Reshaping a nanobody against the ribosomal silencing factor RsfS

The target is RsfS from Porphyromonas: MTTSTTTHERTEALVHSIVEGLRAKKGHAITILDLHRLHDRPTDYMIIAESNSPTGISTLEESVREVVEEQAGERPIRVHKGSGEWIAMDYVDAMVHLFTPELRTFYHLEQMWEDADMTRLEDEA

The starting binder is a 115-residue nanobody: QVQLVESGGGLVQAGGSLRLSCAASGFTVEEAIGAWYRQAPGKEREWVAAILGPFAITKYADSVKGRFTISRDNAKNTVYLQMNSLKPEDTAVYYCYVRVRGEYWGQGTQVTVSA

Predicted starting complex, target first:
Amino acid sequence: MTTSTTTHERTEALVHSIVEGLRAKKGHAITILDLHRLHDRPTDYMIIAESNSPTGISTLEESVREVVEEQAGERPIRVHKGSGEWIAMDYVDAMVHLFTPELRTFYHLEQMWEDADMTRLEDEA
Amino acid sequence: QVQLVESGGGLVQAGGSLRLSCAASGFTVEEAIGAWYRQAPGKEREWVAAILGPFAITKYADSVKGRFTISRDNAKNTVYLQMNSLKPEDTAVYYCYVRVRGEYWGQGTQVTVSA
């Protein structure tokens, strides 16, 4: 495939494929923070989601990695797994943060970037 | 048990620099959000800077952007705040703060910036 794709269009396709990967394994409470209006932003988007257990989070990470590679041709440059209750994936133009619900509440990244444009997606049944 | 030990405060002339350290135990700084807060006499405690465990992503309050740098050293399990171009209004007690399965505060270190 040869594409004449702008950086913006490529980033939007990346974000879309991340969300698809999350939904494929029933990621919950998917939230997109659009950071474009911030001068000192670390990335263009942060996508935050949760699953009820460390195993569920690991499944989401694997799904995102597989779907994003298949649909957008991208791989994360870094993945942080720690104790498995907070997994982060760095795609350069987007970052994914996966939490158990308790840790999502404690870390509350949405509050840290409350100056971002936030979109909360409906959970799929 | 989580423990935070701050150091590096003191008296400095305006325009000077100080480096605060927060040595952590009971958790790995890579898995936490680290932050610095400050409280001047008669004022509310205010957030200064934060560093996310994964990837060491930082964010700063507008009042310190370009002058302060938060960082960490994973091998020493320590979070730092490098404070440059200090102003008298930076005078405060500086607190190390961590979120890791709870919220934890250091005891604070005094920074005094003289005119």
């Amino acid at each position: 495939m040869t594409t004449s794709t702008t950086t913006h269009e490529r980033t939007e396709a990346l974000v879309h494929s991340i969300v698809e990967g999350l939904r494929a394994k029933k990621g919950h409470a998917i939230t997109i923070l659009d950071l474009h209006r911030l001068h000192d932003r670390p990335t263009d988007y942060m996508i935050i989601a949760e699953s009820n257990s460390p195993t569920g989070i690991s499944t989401l990470e694997e799904s995102v990695r597989e779907v994003v590679e298949e649909q957008a041709g991208e791989r994360p440059i870094r993945v942080h797994k720690g104790s498995g209750e907070w997994i982060a994936m760095d795609y350069v133009d987007a970052m994914v943060h996966l939490f158990t619900p308790e840790l999502r509440t404690f870390y509350h990244l949405e509050q840290m970037w409350e100056d971002a444009d936030m979109t909360r997606l409906e959970d799929e049944a | 048990q989580v423990q935070l030990v701050e150091s590096g405060g003191g008296l400095v002339q305006a325009g000077g620099s100080l480096r605060l350290s927060c040595a952590a135990s009971g958790f790995t700084v890579e898995e936490a959000i680290g932050a610095w807060y400050r409280q001047a006499p008669g004022k509310e405690r205010e957030w200064v800077a934060a560093i996310l465990g994964p990837f060491a992503i930082t964010k700063y309050a507008d009042s310190v952007k370009g002058r302060f740098t938060i960082s960490r050293d994973n091998a020493k399990n320590t979070v730092y705040l490098q404070m440059n171009s200090l102003k008298p209004e930076d005078t405060a007690v500086y607190y190390c703060y961590v979120r890791v399965r709870g919220e934890y505060w250091g005891q604070g270190t005094q920074v005094t910036v003289s005119a």

Residues are numbered sequentially along each chain, not by an antibody scheme. All structures and binding effects here come from computer models, not from measurements.

The site on the target combines a strand surface (Arg78, His80, Trp86, Ala88, Met89, Asp90, Met95, His97), a helical stretch (Phe106, Tyr107, Leu109, Met112) and loop residues such as Asp40, Pro42, Trp113 and Asp115. The nanobody's CDR2 spans the strands and loops, while CDR1 and CDR3 meet around target Tyr107. Each mutant is built on the best design so far, called the parent, and compared with it.

Does F55N retain, exceed or fall short of the parent's predicted binding? Result: it falls short. Phe55, in CDR2, lies across target Arg78, Val79, His80, Ala88, Met89 and Asp90. Asparagine reaches only Ala88, probably because it is too small and polar to cover this patch.

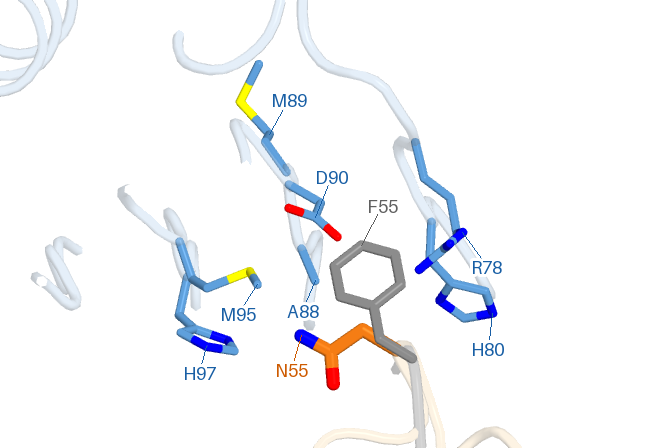
F55N near target Arg78, His80 and Ala88, with the old side chain gray, the new one orange and target residues blue. Throughout, dashed lines are the polar contacts of just the one model drawn; some don't hold up in repeat predictions, and the text doesn't count them.

Is R99K, in CDR3, a predicted improvement or a regression? Result: an improvement. Arginine hydrogen-bonds to the backbone of target Phe106 and Tyr107 and leans on Tyr107. Lysine keeps only the Phe106 bond but rests against both aromatic residues, so its slimmer chain may fit better. The gain comes even though the nanobody's Arg101 loses a salt bridge to target Glu85. This mutant becomes the parent.

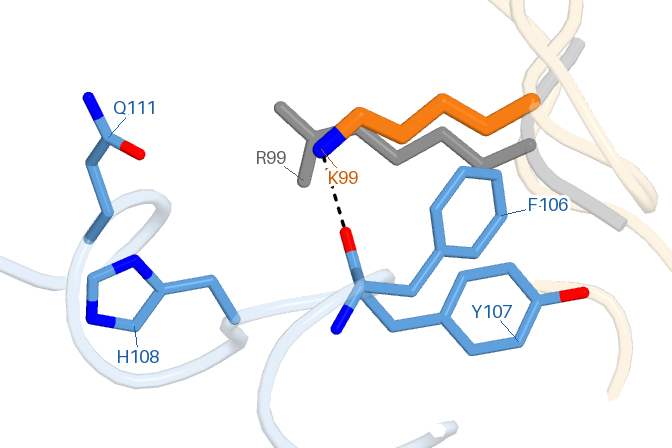
R99K beside target Phe106 and Tyr107.

What does T58L do to the modelled interaction? Result: it loosens it greatly. Thr58, in CDR2, only grazes target Trp113, and leucine finds no steady partner. The effect looks indirect: the nanobody's Ile33 loses target Trp86 and Met112, and its Lys59 loses a salt bridge to Asp115.

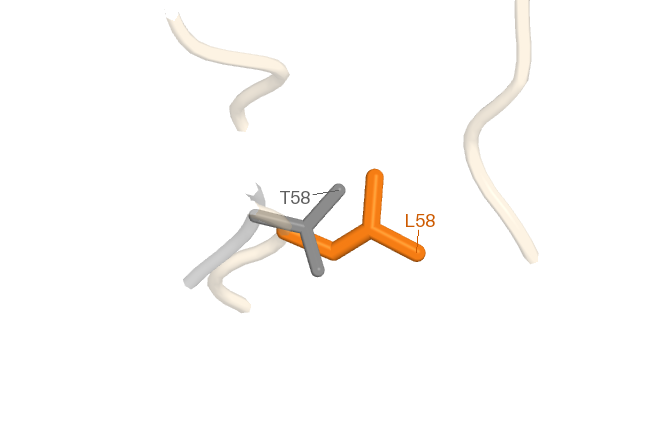
T58L, with no target residue close enough to be drawn.

What is the expected outcome of combining F55L, I57Q and K99R? Result: probably diminished binding. Leu55 keeps most of the strand patch and adds a backbone hydrogen bond to target Arg78. In CDR2, Gln57 gives up isoleucine's contacts with target Pro42 and Trp113 while bonding to His97. Arg99 undoes the earlier gain, which may contribute, but the three effects cannot be separated.

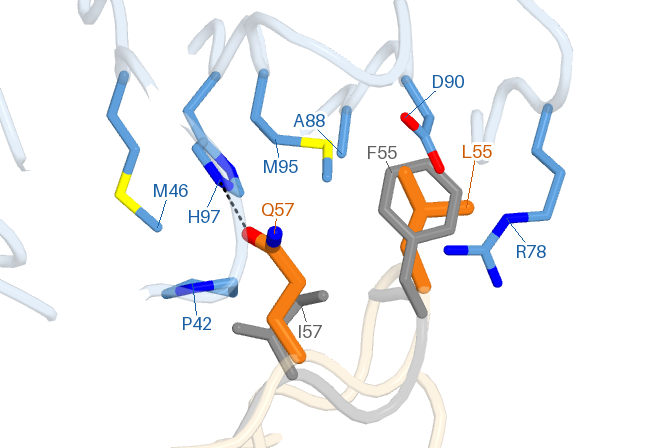
F55L and I57Q among target Pro42, Arg78, Met95 and His97.

How does F55Q compare with the parent in predicted binding? Result: it falls far short. Glutamine hydrogen-bonds to the backbone of target Met89, but otherwise touches only Ala88. As with asparagine, an amide seems a poor replacement for a broad nonpolar surface.

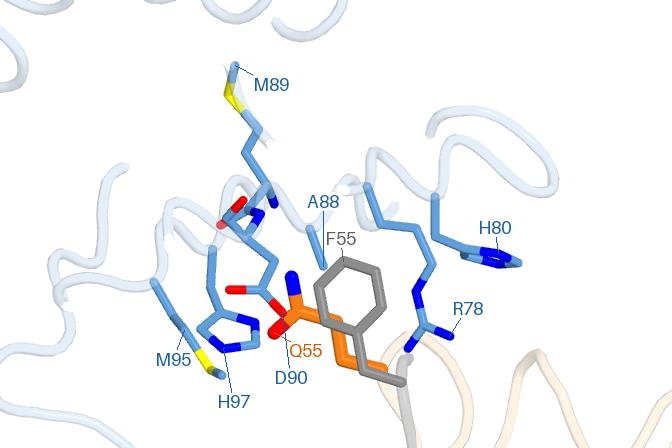
F55Q near target Ala88 and Met89.

Do the models make I57Y an improvement or a regression? Result: a regression. Ile57 sits among target Pro42, Met95 and Trp113. Tyrosine trades Met95 for Met46 and His97, hydrogen-bonding to the latter. However, the nanobody's Ile33 loses target Trp86 and Met112, suggesting that the bulky ring shifts the fit elsewhere.

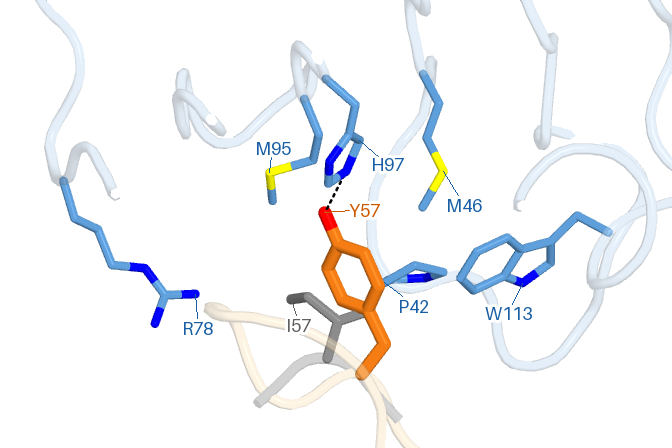
I57Y among target Pro42, Met46, His97 and Trp113.

What do P54L, F55L and K99R together do to the predicted interaction? Result: they loosen it greatly. Pro54, in CDR2, rests on target His80, Trp86 and Ala88, and leucine swaps Ala88 for Gly82. Leu55 still covers much of its patch, while Arg99 rests on Phe106 but no longer on Tyr107. The Lys59 salt bridge to target Asp115 also goes. Removing a rigid proline may unsettle the loop, though that substitution is not tested alone.

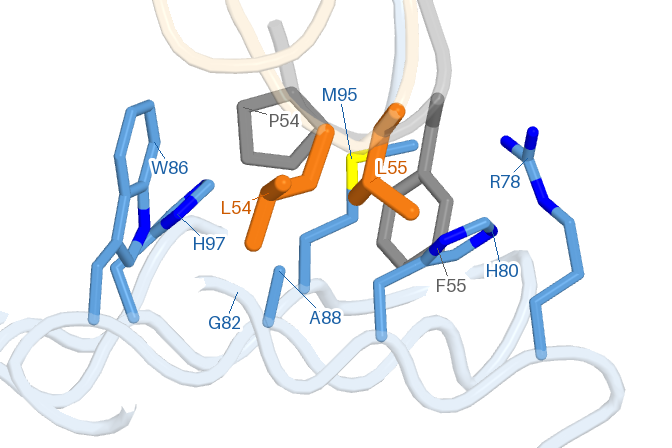
P54L and F55L near target Arg78, His80, Gly82 and Trp86.

What outcome is expected for I33F, in CDR1? Result: probably diminished binding. Isoleucine nestles between target Trp86, Tyr107 and Met112. Phenylalanine loses Trp86, and the nanobody's Glu31 loses its backbone hydrogen bond to Tyr107. The space seems better shaped for a compact, branched side chain.

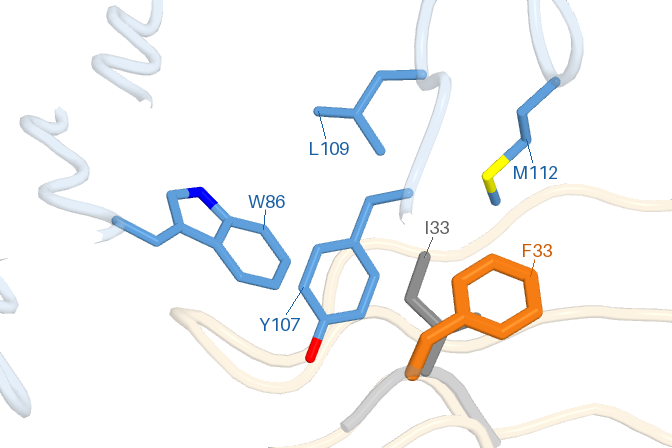
I33F among target Trp86, Tyr107 and Met112.

Does R101V retain, exceed or fall short of the parent's modelled binding? Result: it falls short. At this CDR3 position, both arginine and valine merely brush target Phe106, so the contacts do not explain the drop.

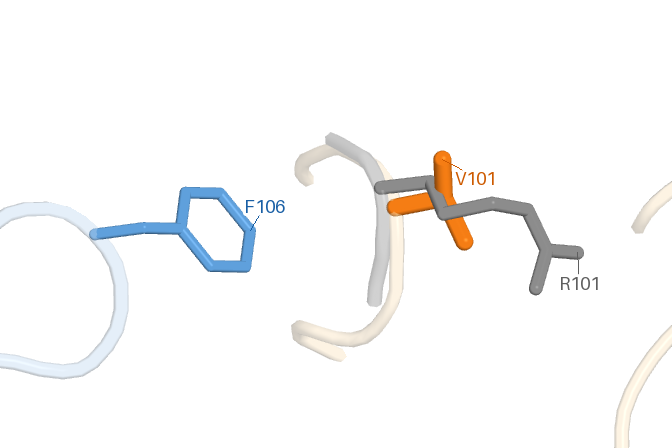
R101V near target Phe106.

Is I33Y predicted to be an improvement or a regression? Result: a large regression. Like phenylalanine, tyrosine keeps target Tyr107 and Met112 but loses Trp86. The nanobody's Leu52 also parts from target Trp113. A ring again appears too bulky, and the hydroxyl may be an added burden in such nonpolar surroundings.

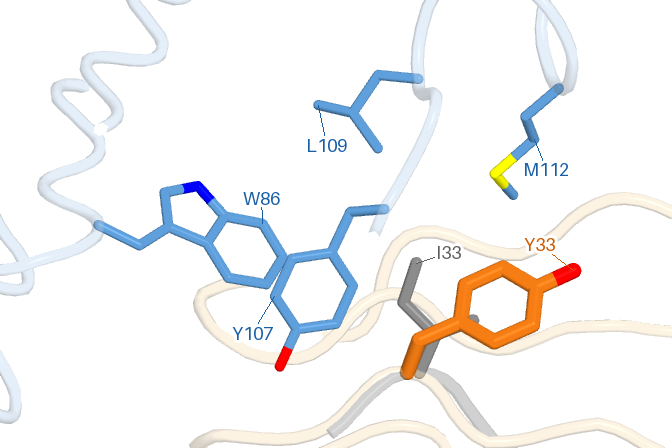
I33Y among target Trp86, Tyr107 and Met112.

What does I57T do to the computed interaction? Result: it tightens it. Threonine keeps target Pro42 and Trp113 and releases Met95, which the nanobody's Phe55 picks up. Its Ala50 also gains contact with target Met112. A smaller side chain may let CDR2 settle more closely. This mutant, carrying Lys99 and Thr57, is the new parent.

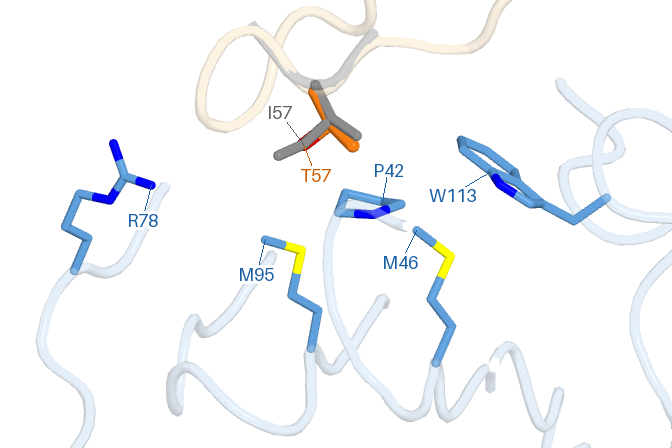
I57T near target Pro42, Met95 and Trp113.

What is the expected outcome of K59R, in CDR2? Result: probably diminished binding. Both side chains lie against target Met112 and Trp113, hydrogen-bond to the Met112 backbone and form a salt bridge with Asp115. These matching contacts leave the preference for lysine unexplained.

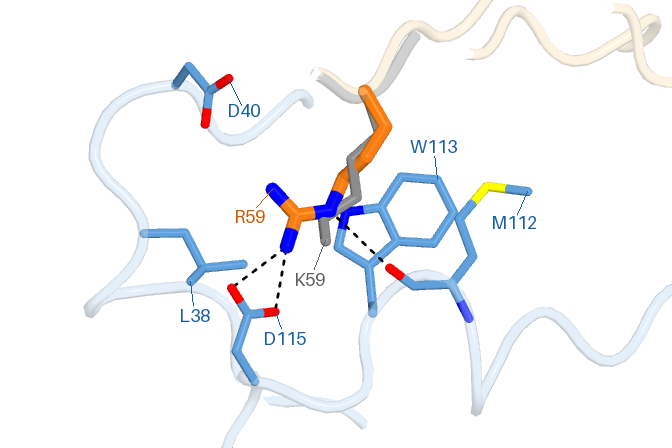
K59R beside target Met112, Trp113 and Asp115.

How does K99V measure up to the parent's predicted binding? Result: it falls short. Valine still touches target Phe106 and Tyr107, but its side chain cannot donate a hydrogen bond to the Phe106 backbone. That loss is the likely cost, and the return of the salt bridge from Arg101 to target Glu85 does not make up for it.

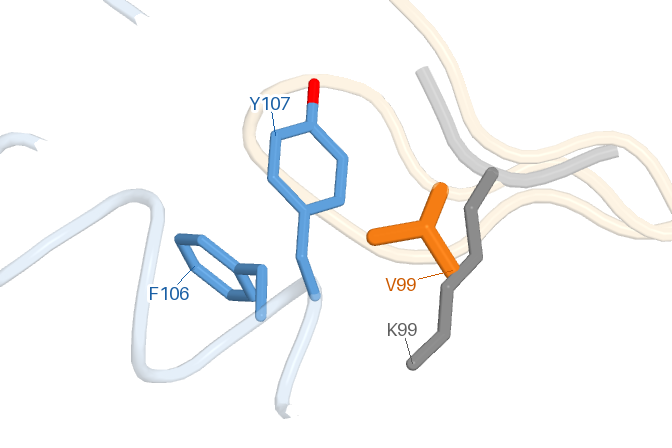
K99V beside target Phe106 and Tyr107.

Is G102S, in CDR3, an improvement or a regression in the models? Result: neither; it performs on par. Glycine and serine both make only glancing contact with target Phe106, so little changes at the interface. The parent keeps its glycine.

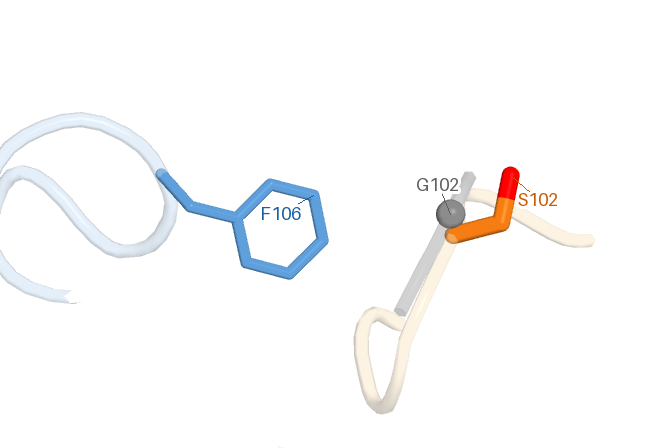
G102S near target Phe106.

What do F55L, T57S and R101P together do to the predicted interaction? Result: they tighten it. Leu55 covers less than phenylalanine, keeping target Ala88, Asp90 and Met95, but adds a backbone hydrogen bond to Arg78. Ser57 keeps only target Pro42. Pro101 skims target Leu103, Phe106 and Tyr107 and may stiffen CDR3. The nanobody's Glu30 also reaches target His80. No single substitution can take the credit, and all three pass into the new parent.

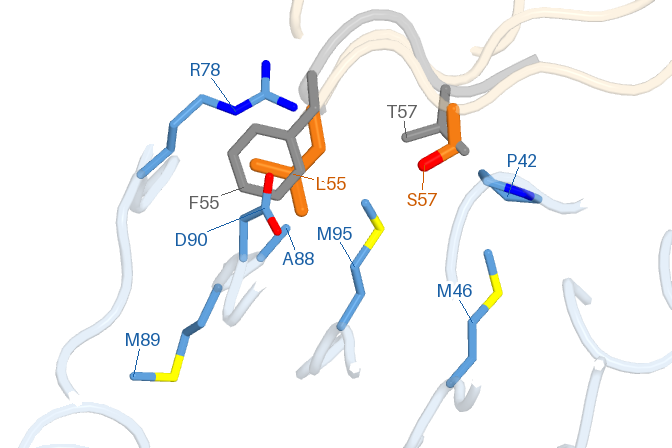
F55L and T57S near target Pro42, Arg78, Ala88, Asp90 and Met95.

What outcome is expected for K99P? Result: probably diminished binding. Proline touches target His108 instead of Phe106 and Tyr107, and has no hydrogen bond to donate. The nanobody's Glu31 and Ile33 lose Tyr107 too, suggesting that position 99 helps seat CDR1.

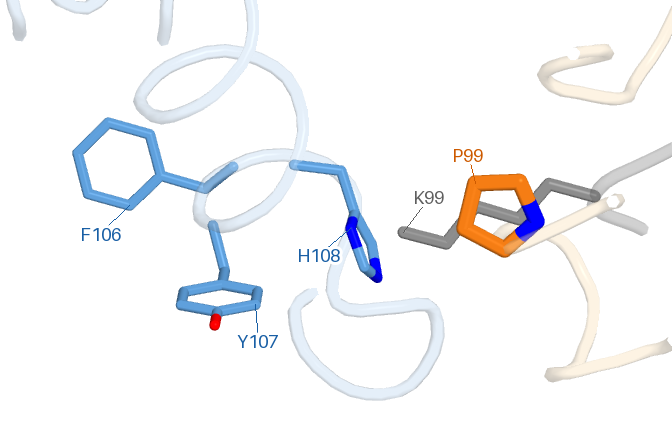
K99P near target Phe106, Tyr107 and His108.

Does the mutant with A50I, L55F and G102S retain, exceed or fall short of the parent's predicted binding? Result: it falls far short. Phe55 regains its broad footprint but loses the backbone bond to target Arg78, and Ser102 stays peripheral. Ile50, in CDR2, touches target Met112 as alanine did, while the nanobody's Leu52 loses that contact. Since earlier designs accommodate Phe55 and Ser102, crowding by Ile50 is a plausible but unisolated cause.

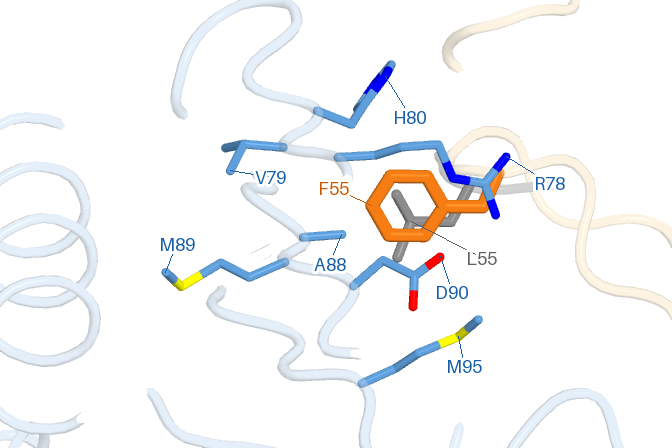
L55F over target Arg78, His80, Ala88, Asp90 and Met95.

Is S57Y a predicted improvement or a regression? Result: a large regression. Serine touches only target Pro42, whereas tyrosine adds Met46, Met95, Trp113 and a hydrogen bond to His97. Yet the nanobody's Leu52 loses target Trp86 and Leu109, and its Lys59 loses the Asp115 salt bridge. Once more, bulk here seems to gain local contacts at the expense of the wider fit.

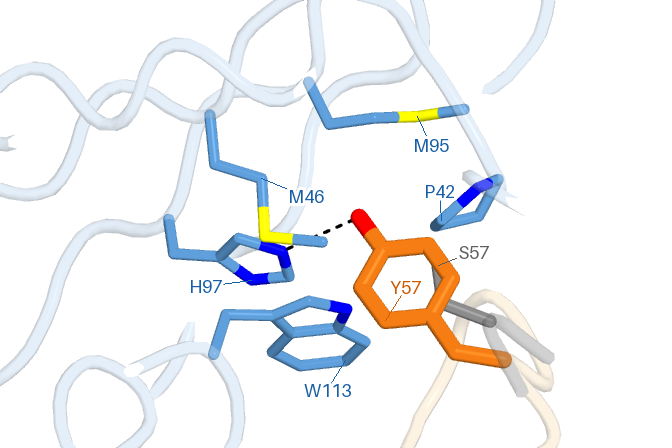
S57Y among target Pro42, Met46, Met95, His97 and Trp113.

The best design overall carries F55L, I57S, R99K and R101P relative to the start. It is predicted to bind far better than the original, and its interface is modelled with confidence.

Its sequence is: QVQLVESGGGLVQAGGSLRLSCAASGFTVEEAIGAWYRQAPGKEREWVAAILGPLASTKYADSVKGRFTISRDNAKNTVYLQMNSLKPEDTAVYYCYVKVPGEYWGQGTQVTVSA

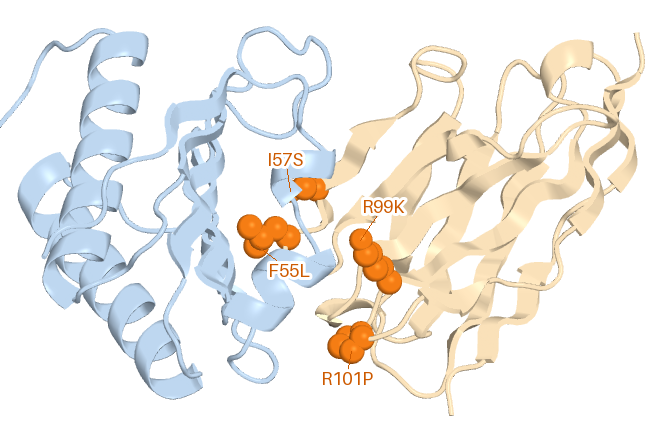
The final complex, with the target pale blue, the nanobody pale orange and the side chains that differ from the start as orange spheres.

The predictions favor a binder that meets the target's Trp86, Tyr107, Leu109, Met112 and Trp113 with compact nonpolar side chains, here Ile33, Ala50 and Leu52. On the strand surface, they favor keeping Pro54 and a hydrophobic residue at 55, with leucine in the best combination. Position 57, facing target Pro42, does best when small, as threonine or serine.

Around this core, the models prefer lysine at 99, bonding to the backbone of target Phe106, and at 59, bonding to the backbone of Met112 and pairing with Asp115. The nanobody's Glu31 holds target His80 and Tyr107, and its framework Lys65 pairs with Asp40.

The predictions disfavor aromatic rings at 33, tyrosine at 57, amides at 55, leucine at 58, valine at 101, and valine or proline at 99. Extra contacts at one position are worth little if the rest of the interface slips to make room for them.